A minibinder for bacterial adenine phosphoribosyltransferase

The starting design is a helical minibinder of 76 residues that lays its fourth helix across a bacterial adenine phosphoribosyltransferase. Nothing here is measured in a laboratory: every structure and every effect is a computed prediction.

Target sequence: MEIKDYIRDIPDFPSEGILYRDITPLLKDSAAFKYVVNQISKSIPTDIDAIIAPESRGFIFASAVCFNLNKKLILARKKGKLPFKTFEIEYQLEYGSDCFQMHIDSLEKGSKVAIIDDLLATGGTISAIEELVTNFESEIKHVAFVIELLNLNGRNNINCKNISSLIEY

Starting binder sequence: RSYKEVVGELSDDELRQLASELQTALKNGDYAGFRAAHARFFGPLLSIEEIMSASLLFARHAKRELKRREEERRRQ

Predicted structure:
């Protein structure tokens, strides 16, 4: 299966000179979507207690993998999206800016977790989630992506060294 | 050079100014402006995914470094 055949490059979106990588052809082809979910599932260590999905495209693949493997799904969302008590990590310089949040009851102490997102660029999202996980004294065993953008060396910004991706650009 | 290395080399004023430029460009949907400001110190950005990811990573490194410098000044 050539996964890149299901990724549509849209030039000049949202504006001139910018490239958008559209994953909707992958999502709407049931065989391709199933293949991707199964490949990610194979990369997940069997001793995982939970899978963390960052907002929002990470939810798509992580939820399907959780269903496939019968694992807990934990959400990491932007500020204001998770009611109830949360841990949070600010990811912008100015006070009162955007944050990632996880519910304070997401993980038991000593949990083993994986993180699944659709795309690795700089690793900033994963780095933020790694920091959130420290609030639970838990271990990140693996981080998986569908797409890796090599230009920004995102693996260098992630503390977990067990990283997989299905395709590279 | 990594984001951590570049952030460590910039003054407080340079960090705050660059952060302001990048954040303003994103707020206004000025992705070309974001790319230009980012490219002064970092590698090129080709896609919206790279732009959004770079914004997050720079902001986190800049905030950590400014906080580290503030704590260091208080101990002196």
């Amino acid at each position: 299966m050539e996964i890149k055949d299901y990724i549509r490059d849209i030039p000049d979106f949202p504006s001139e000179g910018i490239l958008y990588r559209d994953i909707t052809p992958l999502l709407k082809d049931s065989a391709a979507f199933k293949y991707v979910v199964n490949q990610i599932s194979k990369s997940i260590p069997t001793d995982i207690d939970a899978i963390i999905a960052p907002e929002s495209r990470g939810f798509i693949f992580a939820s399907a993998v959780c269903f496939n493997l019968n694992k807990k799904l934990i959400l990491a969302r932007k500020k204001g999206k998770l009611p109830f008590k949360t841990f949070e990590i600010e990811y912008q310089l100015e006070y009162g800016s955007d944050c990632f949040q996880m519910h304070i009851d997401s993980l038991e102490k000593g949990s083993k977790v994986a993180i699944i997102d659709d795309l690795l660029a700089t690793g900033g999202t994963i780095s933020a989630i790694e920091e959130l996980v420290t609030n639970f004294e838990s271990e990140i065993k693996h981080v998986a992506f569908v797409i890796e953008l090599l230009n920004l060396n995102g693996r260098n910004n992630i503390n977990c060294k067990n990283i997989s991706s299905l395709i590279e650009y | 050079r990594s984001y951590k290395e570049v952030v460590g080399e910039l003054s407080d004023d340079e960090l705050r100014q660059l952060a302001s430029e990048l954040q303003t460009a994103l707020k206004n949907g000025d992705y070309a402006g974001f790319r230009a400001a980012h490219a002064r110190f970092f590698g090129p950005l080709l896609s919206i995914e790279e732009i959004m990811s770079a914004s997050l990573l720079f902001a986190r490194h800049a905030k950590r470094e400014l906080k580290r410098r503030e704590e260091e000044r208080r101990r002196q």

The loop leading into the fourth helix, together with that helix's first residue, pairs backbone to backbone with target Leu19 in a strand. The helix then passes the target loop around Thr122, crosses Tyr91 and the helix bearing Gly124 and Ala128, and forms salt bridges with target Glu90 and Glu131. On the flanks, the binder's second helix meets target Gln92 and Leu93, while its third rests on target Pro14 and Ile18. Each trial mutates the best design so far, called the reference, and is compared with it.

For L57V, the model predicts impaired binding, and the starting design remains the reference. Binder Leu57, in the fourth helix, lies against target Thr122, Gly124 and Asn157. Valine is also hydrophobic, but it is shorter, branches next to the backbone and suits a helix less well. Lost reach or a less stable helix could be responsible, though the mutant cannot be placed reliably enough to tell.

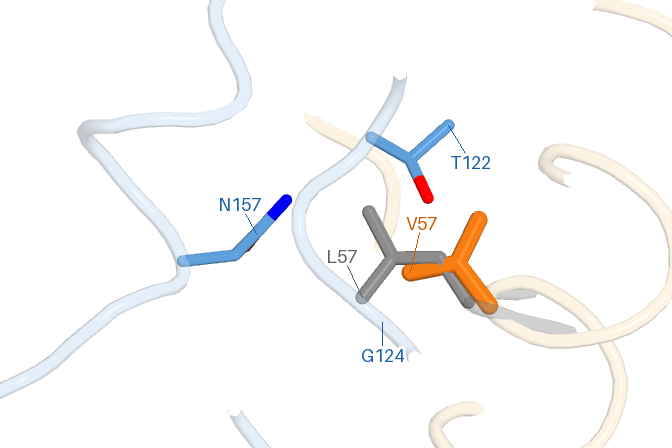
L57V beside target Thr122, Gly124 and Asn157, with the old side chain in gray, the new one in orange and target residues in blue. These views use one predicted model apiece and draw its polar contacts as dashes; a bond that most other predictions lack is treated as absent in the text.

Think of E50D as a predicted downgrade to binding; it is dropped. Binder Glu50, near the start of the fourth helix, rests on target Leu149 and Leu152. Aspartate keeps the charge but has one methylene less, and its complex is too uncertain to inspect. The likely lesson is that a charged residue can serve through the length of its carbon stem.

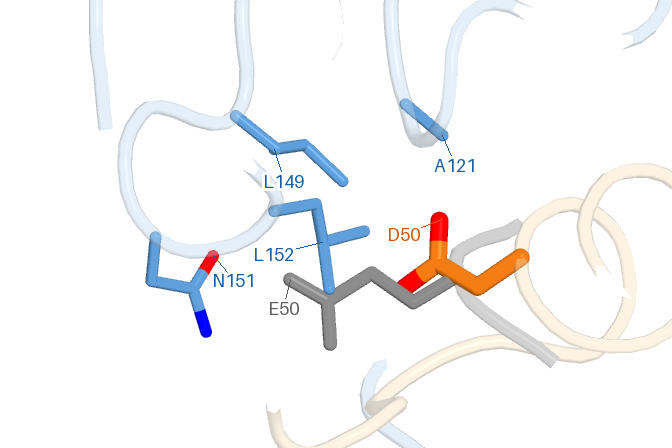
E50D with target Ala121, Leu149, Asn151 and Leu152.

Should the binder carry R60L, its affinity is expected to rise greatly, and this design becomes the reference. Binder Arg60, midway along the fourth helix, lies over target Tyr91 and Ala128 and forms a salt bridge with Glu131. Leucine gives up the bridge and fits against Tyr91, Ser127 and Ala128. Nearby, binder Lys63 gains contact with target Leu93 and binder Arg64 a hydrogen bond to target Ser127, while binder Leu45 and Ala59 part from target Leu152 and Gln92, respectively. The ring and methyl group of this patch probably suit a nonpolar partner, which is cheaper to strip of water than arginine.

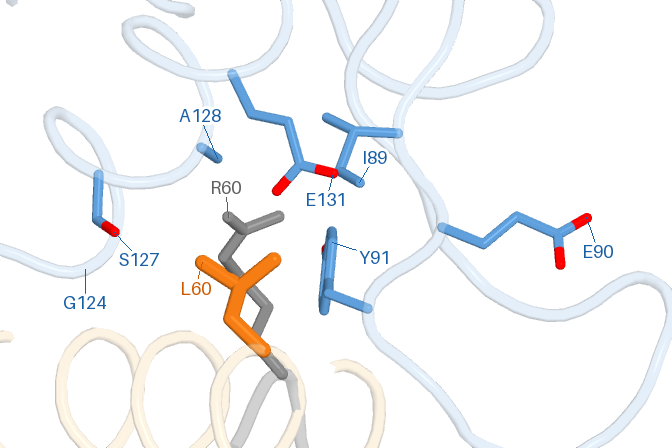
R60L among target Tyr91, Ser127, Ala128 and Glu131.

In summary, S53D is computed to be a neutral change and is not retained. Binder Ser53, in the fourth helix, hydrogen-bonds to both the backbone and side chain of target Thr122. Aspartate extends the network along the target backbone from Thr122 to Thr125 and to the Thr125 side chain, while binder Arg64 loses its bond to target Ser127. A run of backbone amides is a natural site for a carboxylate, but the cost of burying the charge may cancel the gain.

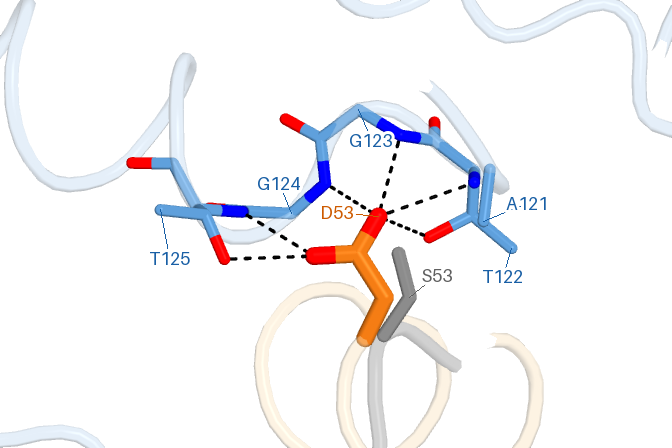
S53D beside the target segment from Ala121 to Thr125.

For S47W+I48V, the model predicts severely impaired binding, and both are discarded. Binder Ser47, in the loop, touches target Leu19. Binder Ile48 opens the fourth helix, nestling against target Pro14 and Tyr20 and pairing its backbone with Leu19. The double mutant has no dependable placement. A bulky indole may crowd the strand, or valine may leave a gap, but the two effects cannot be separated.

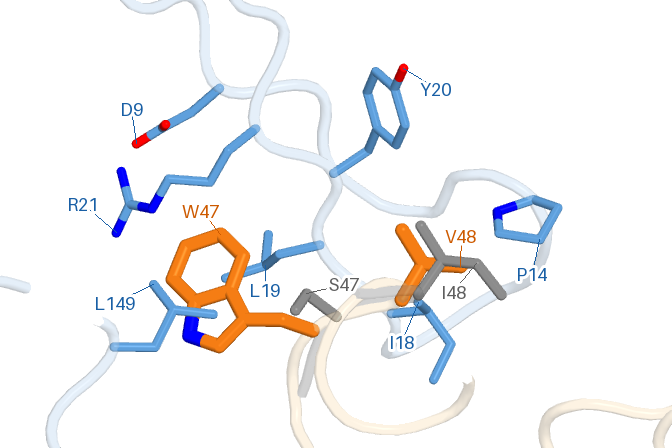
S47W+I48V with target Pro14, Ile18, Leu19, Tyr20 and Arg21.

Think of L46Q as an upgrade to predicted binding, one that enters the reference. Binder Leu46, in the same loop, meets target Leu19 only through a backbone hydrogen bond. Glutamine preserves that bond and also leans on Leu19. The added contact could help, or a polar side chain may simply suit a position where leucine finds no target surface to cover.

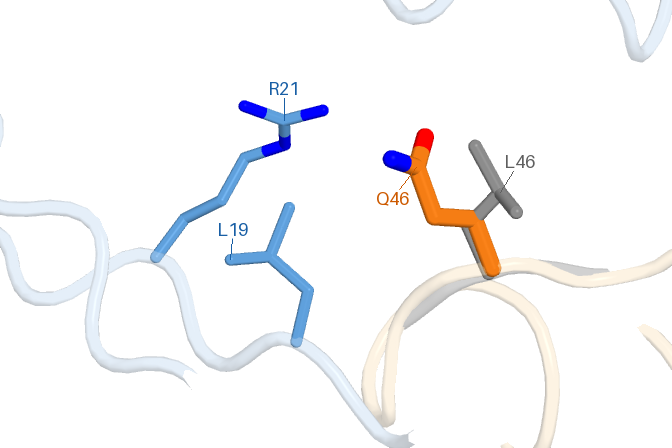
L46Q next to target Leu19 and Arg21.

Should the binder carry L60G, its modelled affinity falls steeply, so leucine stays. In the reference, binder Leu60 covers target Tyr91, Gly124 and Ala128. Glycine only grazes Tyr91, and the links from binder Lys63 to target Glu90 and from binder Arg64 to target Ser127 disappear. Taken with the arginine result, this suggests that the position needs nonpolar bulk and that removing the charge is insufficient. Glycine may also loosen the helix.

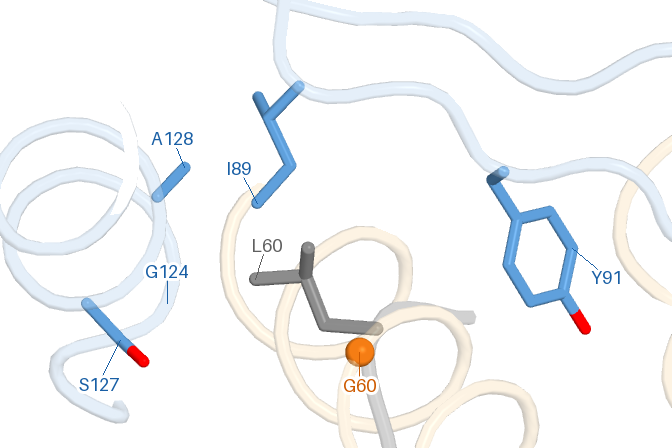
L60G facing target Tyr91, Gly124, Ser127 and Ala128.

L56Y amounts to a large predicted setback and is rejected. Binder Leu56, in the fourth helix, sits among target Tyr91, Phe100, Gly124 and Thr125. Aromatic neighbors might seem to invite another ring, but tyrosine is longer and more rigid, and its hydroxyl needs a partner. The site is probably too tight for it, although no trustworthy complex emerges to show a clash.

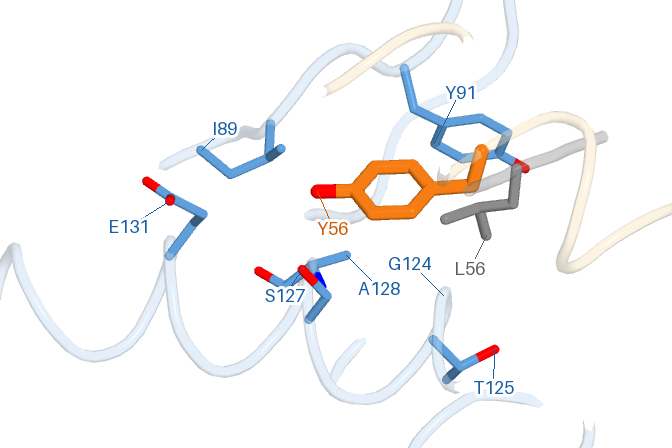
L56Y among target Tyr91, Gly124, Thr125 and Ala128.

For S20R, the model predicts essentially unaltered binding, and serine is kept. Binder Ser20, in the second helix, scarcely reaches target Glu94, whereas arginine lies against it and forms a salt bridge. At the edge of an interface, competition from water and the cost of ordering a long side chain may consume what such a pair offers.

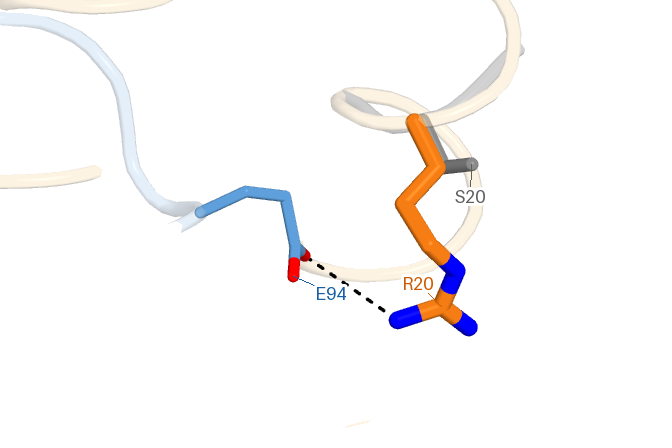
S20R opposite target Glu94.

Think of S53V as a major downgrade to computed binding; the reference is unchanged. Valine removes the hydroxyl that binder Ser53 offers to target Thr122, and the position of the mutant on the target becomes uncertain. Since serine and aspartate fare alike, this site appears to need a compact side chain that can hydrogen-bond. Valine would cover the target's polar groups without satisfying them.

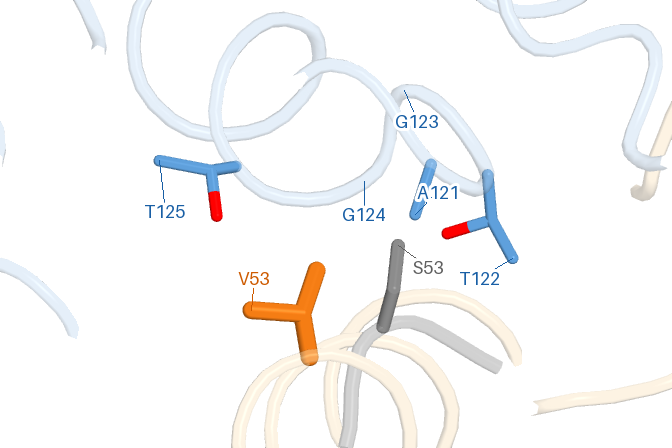
S53V beside the target segment from Ala121 to Thr125.

Should the binder carry E49W+S55Q, its affinity is predicted to fall sharply, and neither fourth-helix mutation is kept. In the reference, binder Glu49 bonds to the backbone of target Arg21, touches target Leu119 and forms a salt bridge with target Arg57. Tryptophan keeps the first two interactions and lies against target Tyr20 and Arg57, but cannot pair charges. Binder Gln55 bonds to target Gln92, which serine hardly reaches, and binder Gln46 no longer leans on target Leu19. The new contacts evidently do not compensate. Bulk or lost charge at position 49 is a plausible cause, but Gln55 may share the blame.

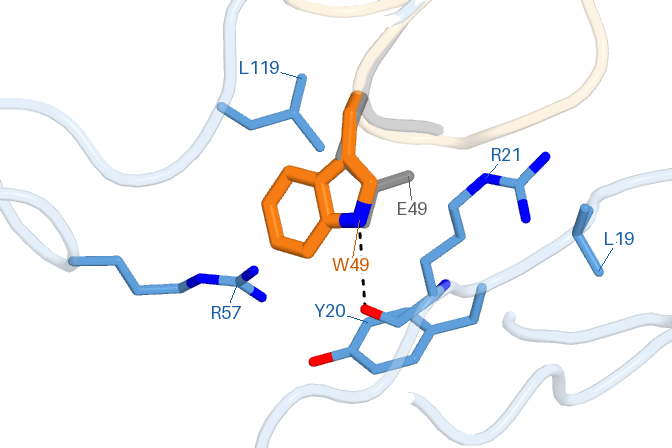
E49W with target Tyr20, Arg21, Arg57 and Leu119.

In summary, Y31A is a large setback in the prediction, and tyrosine remains. Binder Tyr31, in the third helix, spans target Pro14 and Ile18; alanine reaches only Ile18. Binder Gln46 and Lys63 also lose their packing with target Leu19 and Leu93, respectively. Aromatic rings stack well on proline, and this one may steady the binder's whole orientation.

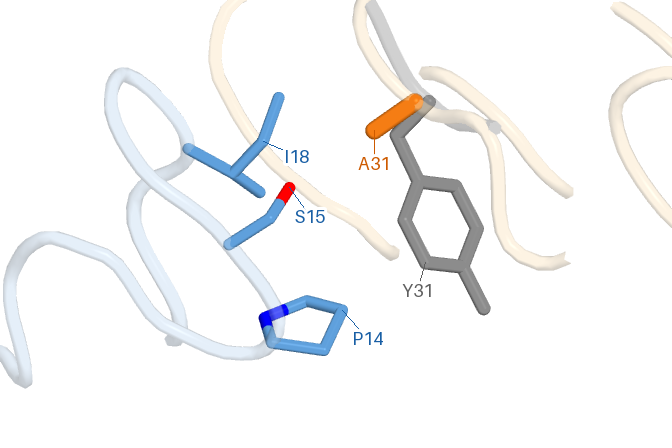
Y31A against target Pro14, Ser15 and Ile18.

For Q46D, the model predicts about the same binding, so glutamine stays. Binder Asp46 keeps the backbone bond to target Leu19 but gives up glutamine's packing against it. That packing is therefore unlikely to explain the earlier gain over leucine. A preference for a polar side chain in this loop fits all three residues better.

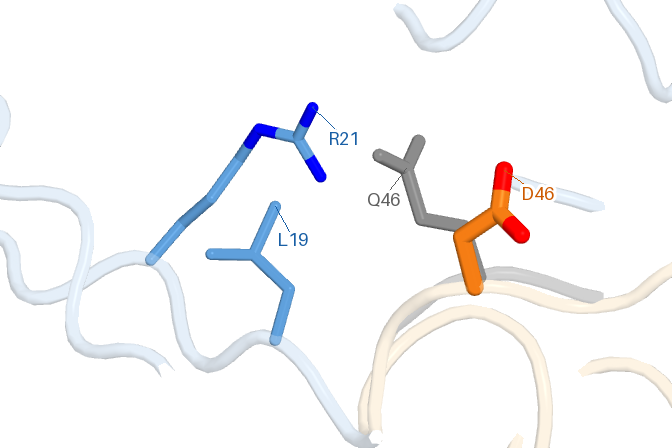
Q46D next to target Leu19 and Arg21.

Think of A59S+H61L as an expected upgrade to binding; both fourth-helix mutations join the reference. Binder Ala59 touches target Tyr91 and Gln92, whereas serine concentrates on Gln92 and adds a hydrogen bond to it. Binder His61 only brushes target Asn157, and leucine has no lasting target contact. Binder Leu60 gains a backbone bond with target Tyr91, while binder Glu49 loses its salt bridge to target Arg57. The new bonds may be responsible, or leucine may stabilize the helix, so neither mutation can be credited alone.

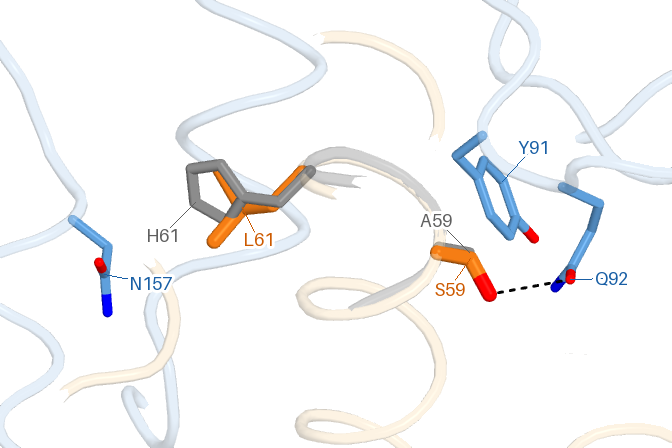
A59S+H61L with target Tyr91, Gln92 and Asn157.

Should the binder carry L15A+R64K, its computed affinity drops greatly, and the pair is set aside. Binder Arg64, in the fourth helix, bonds to the backbone and side chain of target Ser127 and pairs with Glu131. Lysine holds none of these, and binder Leu60 loses target Ala128. Binder Leu15, in the second helix, skims target Leu93, a contact alanine does not sustain. Arginine's longer reach and forked head may matter beyond its charge, though shrinking Leu15 could also weaken the binder's own fold.

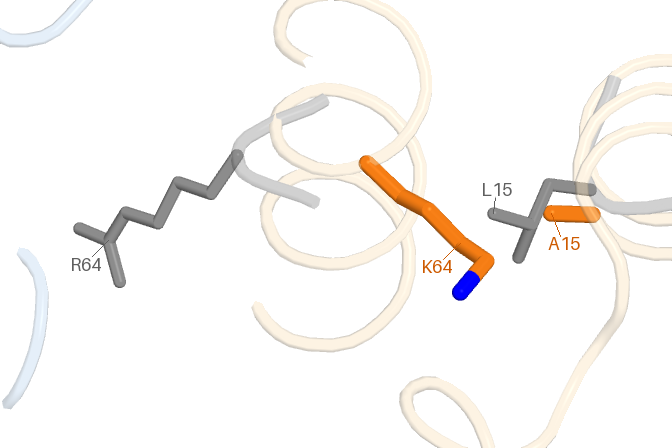
L15A+R64K, with the old binder laid onto the new pose and no target residue close enough to be drawn.

R35M amounts to a neutral change in predicted binding and is not carried forward. Binder Arg35, in the third helix, bonds to the backbone of target Gly17 and lies along Ile18. Methionine retains only the Ile18 contact, which suggests that the charge and hydrogen bond add little here.

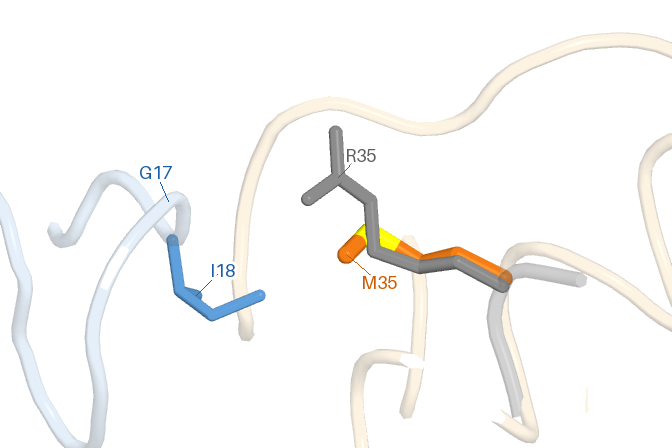
R35M beside target Gly17 and Ile18.

For L15Q+A62F, the model predicts impaired binding, and the reference stands. Binder Gln15 loses leucine's faint contact with target Leu93. Binder Ala62, in the fourth helix, sits against Leu93, whereas phenylalanine merely brushes target Gln92. Binder Gln23 gains contacts with target Leu93 and Glu94, but binder Ala19 leaves Leu93 and binder Ser59 releases Gln92. The large ring may shift this target loop, or glutamine may disturb the binder's internal packing.

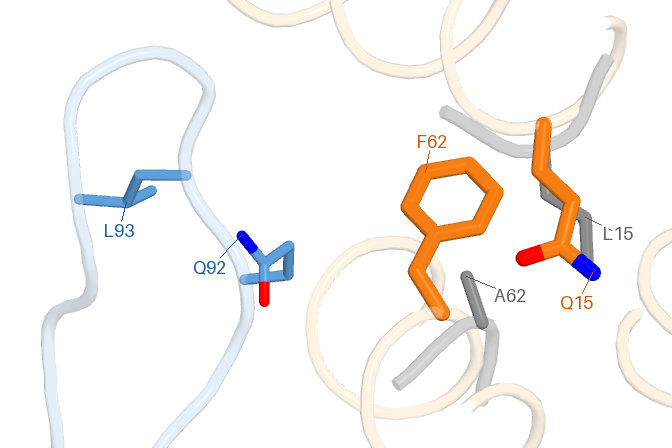
L15Q+A62F near target Gln92 and Leu93.

The best design overall carries L46Q+A59S+R60L+H61L and is predicted to bind far better than the starting design, with a confidently modelled interface.

Final binder sequence: RSYKEVVGELSDDELRQLASELQTALKNGDYAGFRAAHARFFGPLQSIEEIMSASLLFSLLAKRELKRREEERRRQ

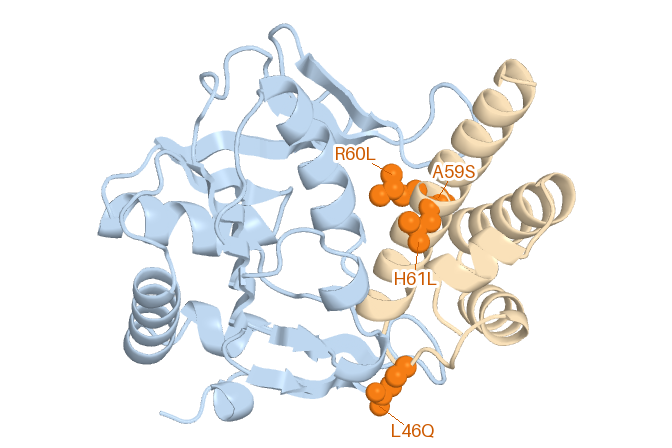
The whole final complex, with the target in pale blue, the binder in pale orange and the side chains that differ from the start as orange spheres.

Against this target, the predictions favor a helix with a closely fitted nonpolar center: binder Leu56 against target Tyr91 and Phe100, binder Leu57 over target Thr122 and Gly124, and binder Leu60 on target Tyr91 and Ala128. Polar anchors flank that center. Binder position 53 takes serine or aspartate for the target's Thr122 loop, and binder Arg64 engages target Ser127 and Glu131, although its importance is inferred from a paired mutation. Binder Ser59, facing target Gln92, is favored together with Leu61. Near the target's Leu19 strand, the favored binder keeps its backbone pairing, a polar residue at position 46, Tyr31 over target Pro14, and the full length of Glu50 against target Leu149 and Leu152.

The predictions argue against trimming the side chains at binder positions 31, 50, 57 and 60, and against valine at 53 or tyrosine at 56. Large aromatics at 47, 49 and 62 and replacements of binder Leu15 are suspect, though each appears only alongside another mutation. Extra hydrogen bonds or a peripheral salt bridge do not by themselves ensure better predicted binding; the largest gain comes from matching a nonpolar patch with a nonpolar side chain of suitable size.